Tuning a nanobody against a YlxR family protein

Our target was a YlxR family protein from Mesomycoplasma, possibly a single domain of it: MNLNYNRKCIVCQQVLHVTKLLRFVYKNKQVSIDDLSQNSKISGRGAYVCKQEDQIALLFKKRLLNRSFKTKINSEIYEQLLVEVEKNGQKRTP

Our starting binder was this nanobody, numbered sequentially along its chain: EVQLVESGGGLVQAGGSLRLSCAASGFTSILLSTYWYRQAPGKEREWVAAITFSDKTKYADSVKGRFTISRDNSKNTVYLQMNSLKPEDTAVYYCNVEEHRVFGPSENYWGQGTQVTVSS

In silico complex, binder last:
């Protein structure tokens, strides 16, 4: 499957190719991370952020997913998501 | 360079109040969790309170209802408001800051401590 589309970063508002973005998915009152690999896209409402330390950190500090998903997401979920983002970053090859 | 400056300790009578401050500078991440610990003479250091990077607060049972932790992001400072102080609260109080990174390991930094003495 070809990932040939653009999305807007919720932090910097720039429209970028999805390979430069990290996707958060809201479905069934859960939030997950979609790495947008060659596999099918995870079903659900998406929010995108640049794969950059400072922008992802700002997303967590200001809890920007609350607005993107129009719901209050618990602090515990943000703490769990940060751990999951770290795991995704460690799996990336340069 | 990272700096943690604790202040606000002192001598106070039982039933009184103190507000401790932990001022942080030199961190490159905005994702900081702050923990207060205390150590009385001859005892092990014990955890007192926490405020996570996501503003979740937690307290040890011995201080619940008497101590309140808060953060002022504009001053990059965390406070511990200590009310209804007891002689058992006498200790050196330390702040510990956990610097979280998105792409890297977290690190912990310790202050030098501030003395709190509660007289009966």
């Amino acid at each position: 499957m070809n990932l040939n589309y653009n999305r807007k970063c919720i932090v910097c508002q720039q429209v970028l190719h999805v390979t430069k973005l990290l996707r958060f998915v809201y479905k069934n009152k859960q939030v997950s991370i979609d790495d947008l690999s060659q596999n099918s896209k995870i079903s659900g409402r998406g929010a995108y952020v640049c794969k950059q330390e400072d922008q992802i950190a700002l997303l967590f500090k200001k809890r920007l997913l609350n607005r993107s998903f129009k719901t209050k997401i618990n602090s515990e979920i943000y703490e769990q998501l940060l751990v999951e983002v770290e795991k995704n970053g460690q799996k990336r090859t340069p | 360079e990272v700096q943690l400056v604790e202040s606000g300790g002192g001598l106070v009578q039982a039933g009184g109040s103190l507000r401790l401050s932990c001022a942080a500078s030199g961190f490159t991440s905005i994702l900081l969790s702050t923990y207060w610990y205390r150590q009385a003479p001859g005892k092990e250091r014990e955890w007192v309170a926490a405020i996570t990077f996501s503003d979740k607060t937690k307290y040890a049972d011995s201080v619940k209802g008497r101590f309140t932790i808060s953060r002022d992001n504009s001053k990059n400072t965390v406070y511990l408001q200590m009310n209804s102080l007891k002689p058992e609260d006498t200790a050196v109080y330390y702040c510990n800051v956990e610097e979280h990174r998105v792409f890297g390991p977290s690190e912990n930094y310790w202050g030098q401590g501030t003395q709190v003495t509660v007289s009966s």

The site was mostly helical. From the binder's CDR1, I30 and L31 lay against a patch around target A57 and K61. CDR2 set F53 against target F60 and L82 and made polar contacts with target R63, S75, E76 and E79. From CDR3, H100 touched target L82, while V102 and F103 settled around target E53 and I56.

Every structure and outcome here came from computation, so these are plausible estimates, and nothing was measured. Each round made its swaps in the current lead, the best binder up to that point.

We began with F53→Y, R101→Y and F103→V, and affinity probably sank far below the starting design's. No reliable pose emerged. The binder's F103 had nestled among target K51, Q52, E53, I56 and G89, and valine may have been too small for that space, though any of the swaps could have contributed.

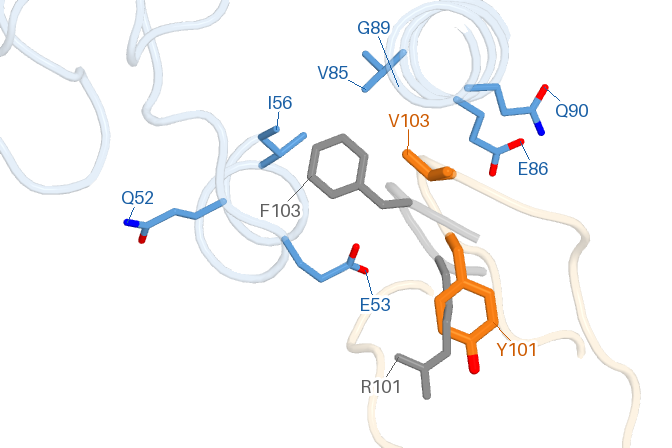
F103→V and R101→Y, overlaid on the earlier pose near target E53, I56 and E86, with old side chains gray, new ones orange and target residues blue. Dashes in these pictures mark polar contacts in a single prediction; the text goes by what most predictions agree on, which may be fewer bonds.

Round two tried F53→P, V102→Y and F103→W, and the predicted effect on binding was strongly unfavorable. Again the binder could not be placed with confidence. Proline removed the ring that had rested on target F60 and L82, while the other swaps added bulk to CDR3 where it already sat close to the target.

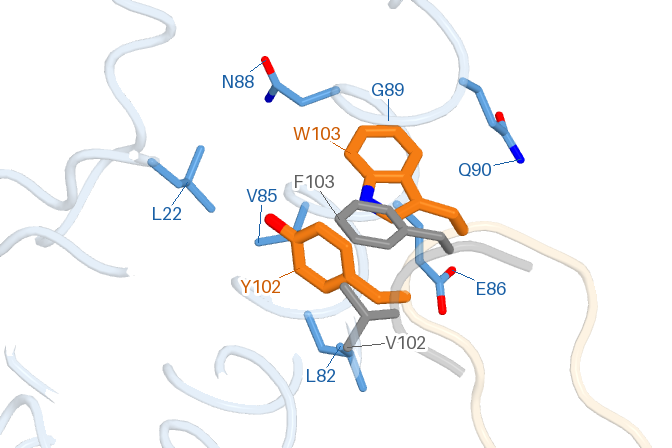
V102→Y and F103→W, overlaid on the earlier pose near target V85, E86 and G89.

I30→T with F103→G yielded a binder expected to grip far less firmly. T30 kept none of isoleucine's steady contacts with target A57, L58 and K61. The pose shifted, and G103, with no side chain, made only a backbone hydrogen bond to target F60. Stripping greasy surface from two loops probably left too little to hold the original arrangement.

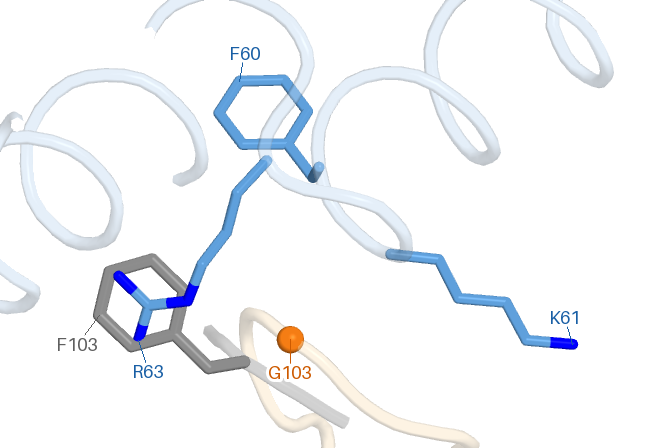
F103→G near target F60, K61 and R63, with the old binder overlaid on the new pose.

In round four, T52→S, R101→S and V102→Y amounted to a predicted setback. S52 kept its hydrogen bond to target E79 but lost the packing. S101 bonded to target E53, and Y102 left target A57 to reach target K51, V85 and N88. Meanwhile, the binder's L31 lost target K61 and its D55 lost a salt bridge to target R63. The new contacts apparently did not repay those losses.

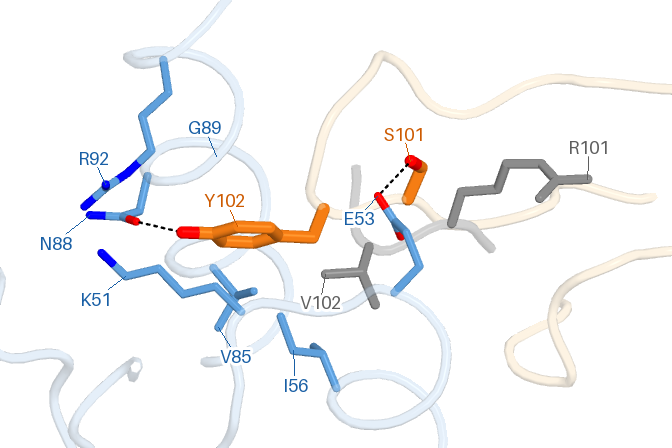
V102→Y and R101→S beside target K51, E53, V85 and N88.

I30→V with S54→L likely left complex formation about unchanged. The shorter V30 held target A57 and K61 but no longer reached L58. L54 gave up serine's hydrogen bonds to target S75 and E79, kept the backbone bond to target R63, and packed against target Y78. Added packing may have offset the lost contacts. The starting design remained the current lead.

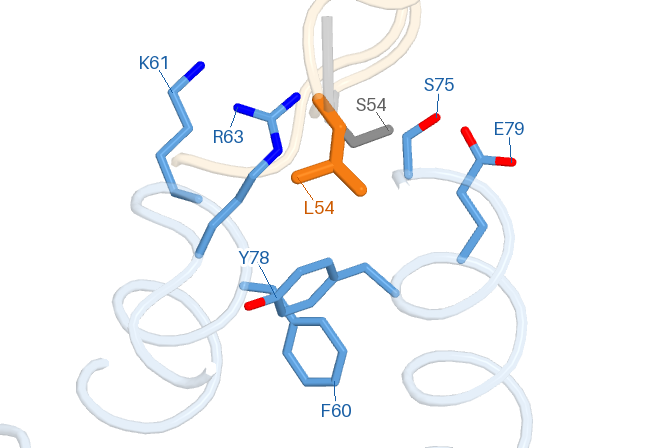
S54→L among target R63, S75, Y78 and E79.

For L31→K with D55→N, the computed verdict was a heavy loss. There was no dependable pose. The binder's L31 had lain among target A57, F60, K61 and L82, where lysine would bring a charge into greasy surroundings, beside another positive charge. Asparagine also could not keep D55's salt bridge to target R63.

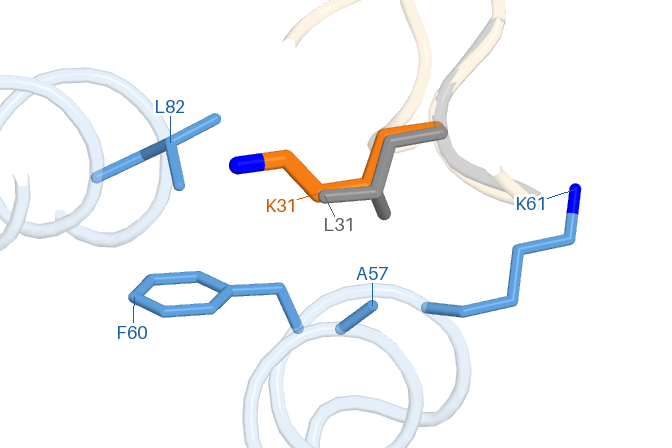
L31→K, overlaid on the earlier pose near target A57, F60, K61 and L82.

With H100→Y and R101→Y, affinity probably fell below the current lead's. Y100 leaned on target L82 as histidine had, and Y101 on target E53, while the binder's F53 lost target F60. The arginine had only grazed target E53 and E86, but its positive charge may have suited that acidic neighborhood.

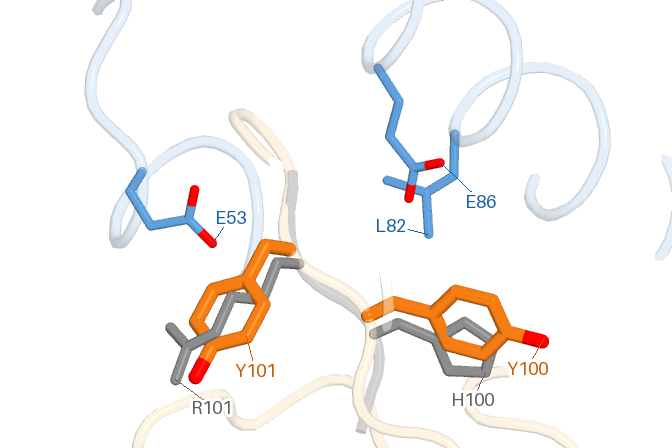
H100→Y and R101→Y beside target E53, L82 and E86.

Round eight brought T52→V and K56→R, with a favorable predicted effect on binding. Valine, lacking a hydroxyl, lost the hydrogen bond to target E79. But where lysine had formed a salt bridge with target E76 alone, R56 engaged both E76 and E79. Arginine's broad charged tip plausibly outweighed the lost bond, and this variant became the current lead.

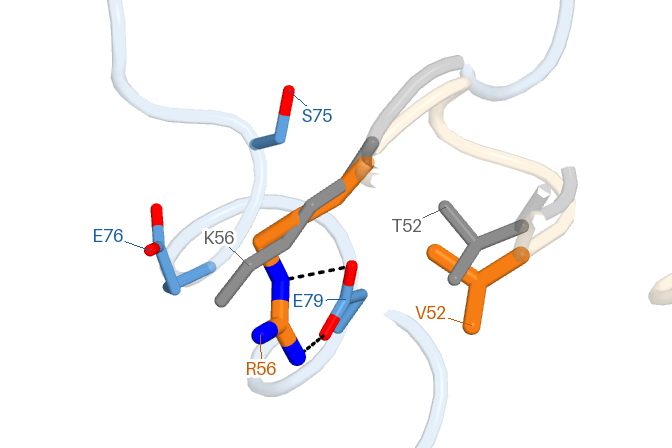
K56→R and T52→V facing target S75, E76 and E79.

S54→G, P105→R and N108→D gave a binder expected to hold the target less firmly. G54 retained the backbone bond to target R63 but lost serine's contacts with target S75 and E79. The two CDR3 positions had no steady contact before or after, so the visible cost lay in CDR2, although changes in loop flexibility could also have mattered.

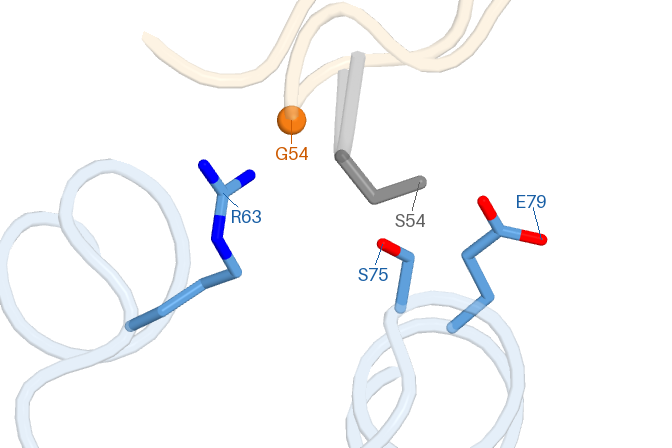
S54→G beside target R63, S75 and E79.

In round ten, S33→D, V52→T and H100→R added up to a predicted improvement. The restored T52 recovered its hydrogen bond to target E79. R100 still packed on target L82 and added a salt bridge to target E86, a good use of a long side chain with a charged end. D33 made no steady contact. Either new bond could have helped, and all three swaps joined R56 in the current lead.

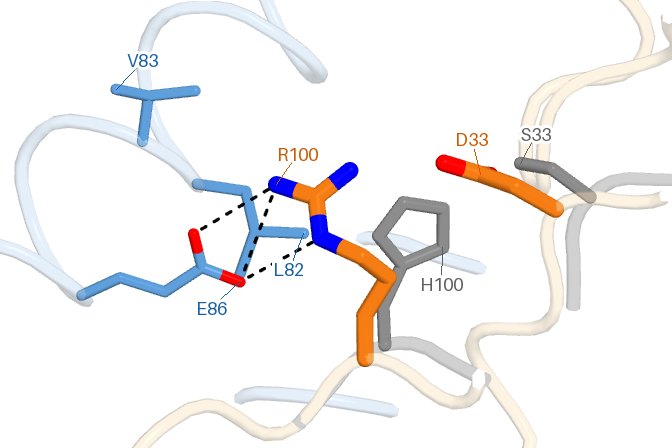
H100→R and S33→D, shown with target L82, V83 and E86.

I30→M, R100→N and R101→T likely disfavored complex formation. M30 touched the same target residues as isoleucine, and T101 stayed at the fringe. The short, neutral N100 lost the salt bridge to target E86 and only brushed target L82, which seemed the clearest cause.

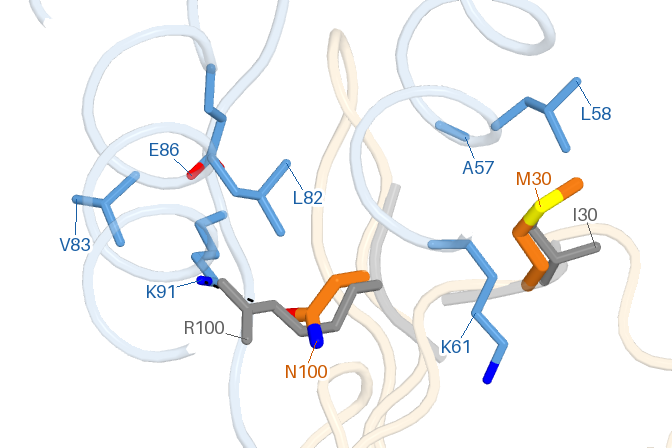
I30→M and R100→N, shown with target A57, L58, K61, L82 and E86.

The modelled verdict on R101→E with F103→L was a large loss. E101 put a negative charge near target E53, where it would be repelled. L103 kept the backbone bond to that glutamate and still touched target Q52 and I56, but no longer reached target K51. Repulsion and thinner packing may both have counted.

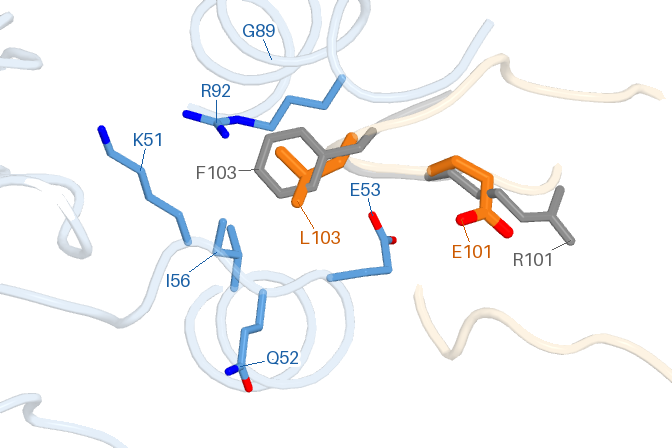
F103→L and R101→E near target K51, Q52, E53 and I56.

After L31→F and F103→T, affinity probably dropped far below the current lead's. No trustworthy pose was found. A rigid ring may have crowded leucine's place among target A57, K61 and L82, while small, polar threonine could hardly cover the surface that F103 had.

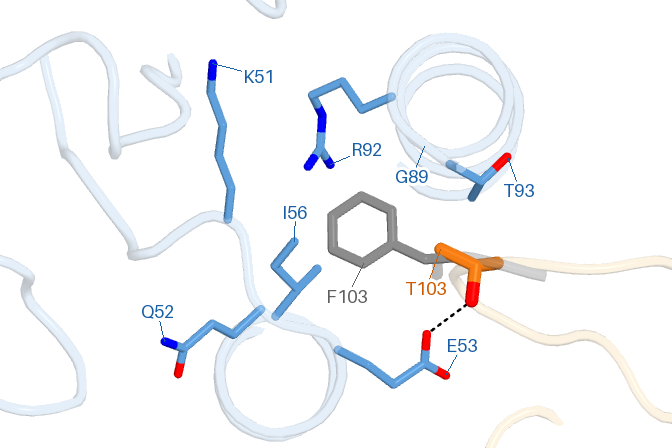
F103→T with target K51, Q52, E53 and I56.

Round fourteen tested L31→D and R101→Y, and the computed effect was sharply unfavorable. The binder again had no reliable placement. Aspartate might have seemed a partner for target K61, but it would also sit against nonpolar target A57 and L82. Having tried both charges at binder position 31, we could infer that greasy contact mattered more, though neither was tested alone.

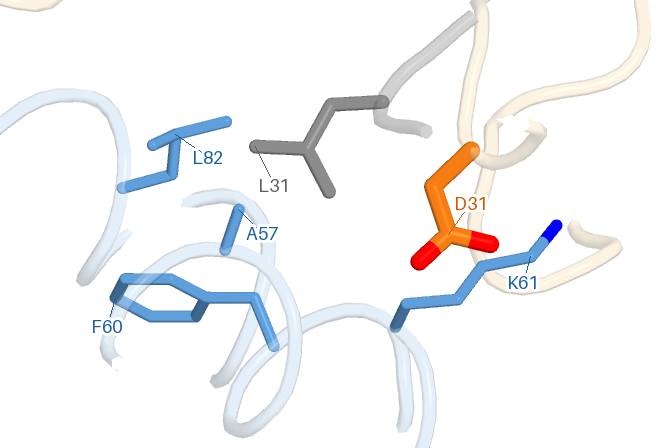
L31→D, overlaid on the earlier pose near target A57, F60, K61 and L82.

R100→S with R101→A produced a binder predicted to grip much less firmly. S100 was too short to pack on target L82 and could not form the salt bridge to target E86. A101 was as peripheral as the arginine before it. Removing both positive charges beside an acidic surface may explain the size of the drop.

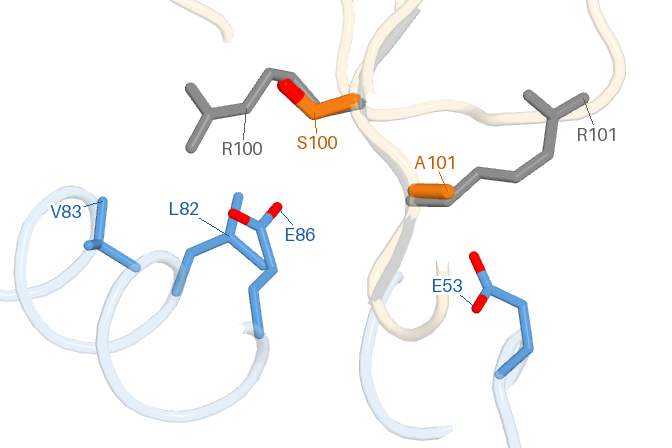
R100→S and R101→A near target E53, L82 and E86.

In round sixteen, S54→N and T57→P came out as a predicted improvement. N54 gave up serine's contacts with target E79, kept the backbone bond to target R63, and hydrogen-bonded to the backbone of target S75. P57 made no steady contact, but may have stiffened CDR2. The contacts did not settle which swap helped, and both entered the current lead.

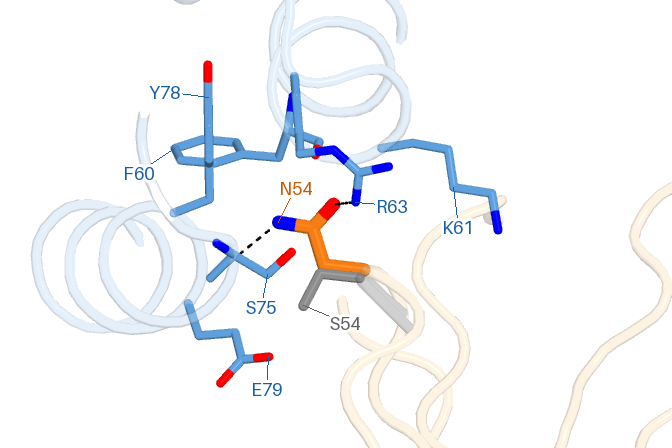
S54→N among target R63, S75, Y78 and E79.

K58→R with G104→E likely made little difference to complex formation. Binder position 58 stayed clear of the target. E104 gained a backbone hydrogen bond to target Q90, and the binder's V102 traded target A57 for V85. These changes seemingly brought no net benefit, and neither swap was kept.

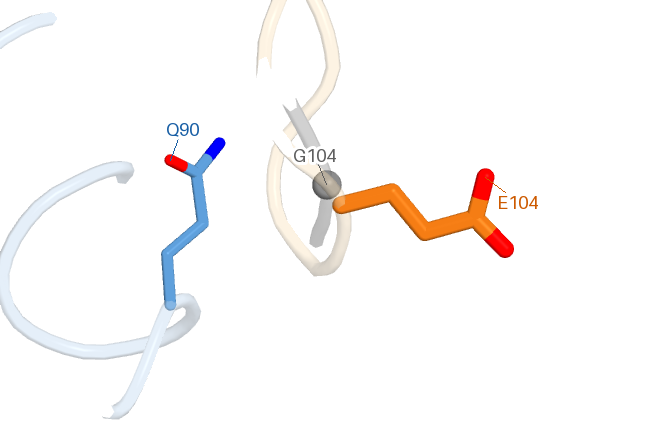
G104→E beside target Q90.

For F53→Y with P105→S, the predicted verdict was a loss. Y53 still packed on target F60 and L82, but exchanged packing on target E79 for K61. S105 lost proline's faint touch on target Q90. The added hydroxyl may have sat poorly in a greasy spot, or CDR3 may have loosened without its proline.

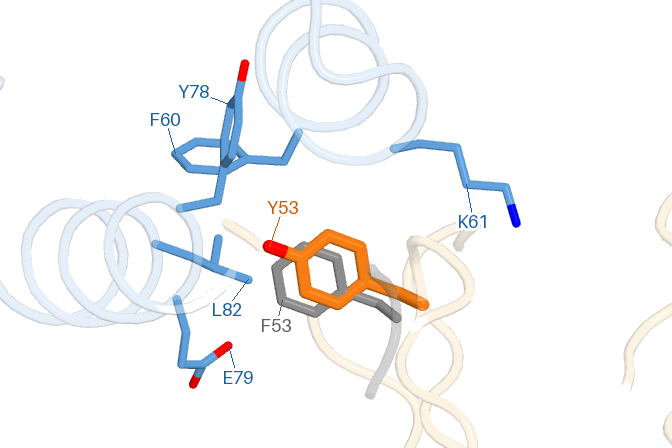
F53→Y among target F60, K61, E79 and L82.

The best design overall was therefore the one from round sixteen, carrying S33→D, S54→N, K56→R, T57→P and H100→R. It had a confidently modelled interface and was predicted to bind far better than the start.

Its sequence was: EVQLVESGGGLVQAGGSLRLSCAASGFTSILLDTYWYRQAPGKEREWVAAITFNDRPKYADSVKGRFTISRDNSKNTVYLQMNSLKPEDTAVYYCNVEERRVFGPSENYWGQGTQVTVSS

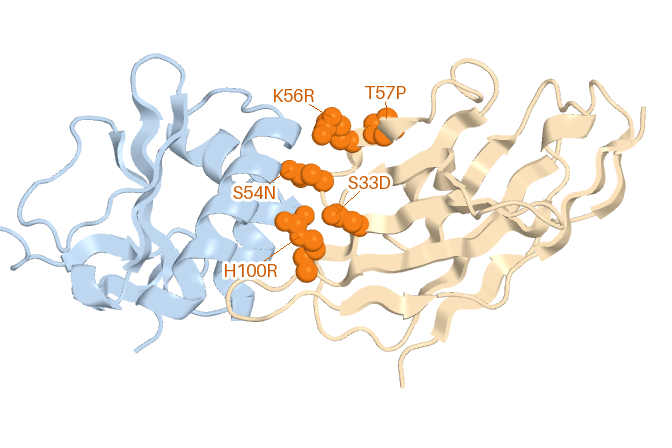
The whole final complex, with the target pale blue, the binder pale orange and side chains that differ from the start as orange spheres.

So what did this target want? The swaps always came in groups, which made these lessons inferences. The predictions favored nonpolar side chains of the original size at the core: binder L31 against target A57 and L82, F53 against target F60 and L82, and V102 and F103 around target E53 and I56. Binder position 30 suited a branched, greasy residue, with isoleucine retained and valine apparently tolerated.

Around that core, they favored partners for the target's glutamates: binder T52 for a hydrogen bond to E79, R56 for a salt bridge to it, and R100 to lie on target L82 and pair with E86. At binder position 54, they preferred asparagine reaching target S75, in company with P57.

They argued against charge or extra bulk at binder position 31, any of the tested replacements for F53 or F103, and short side chains at 100. They also favored keeping the binder's R101, despite its slight contact, and keeping negative charge away from target E53.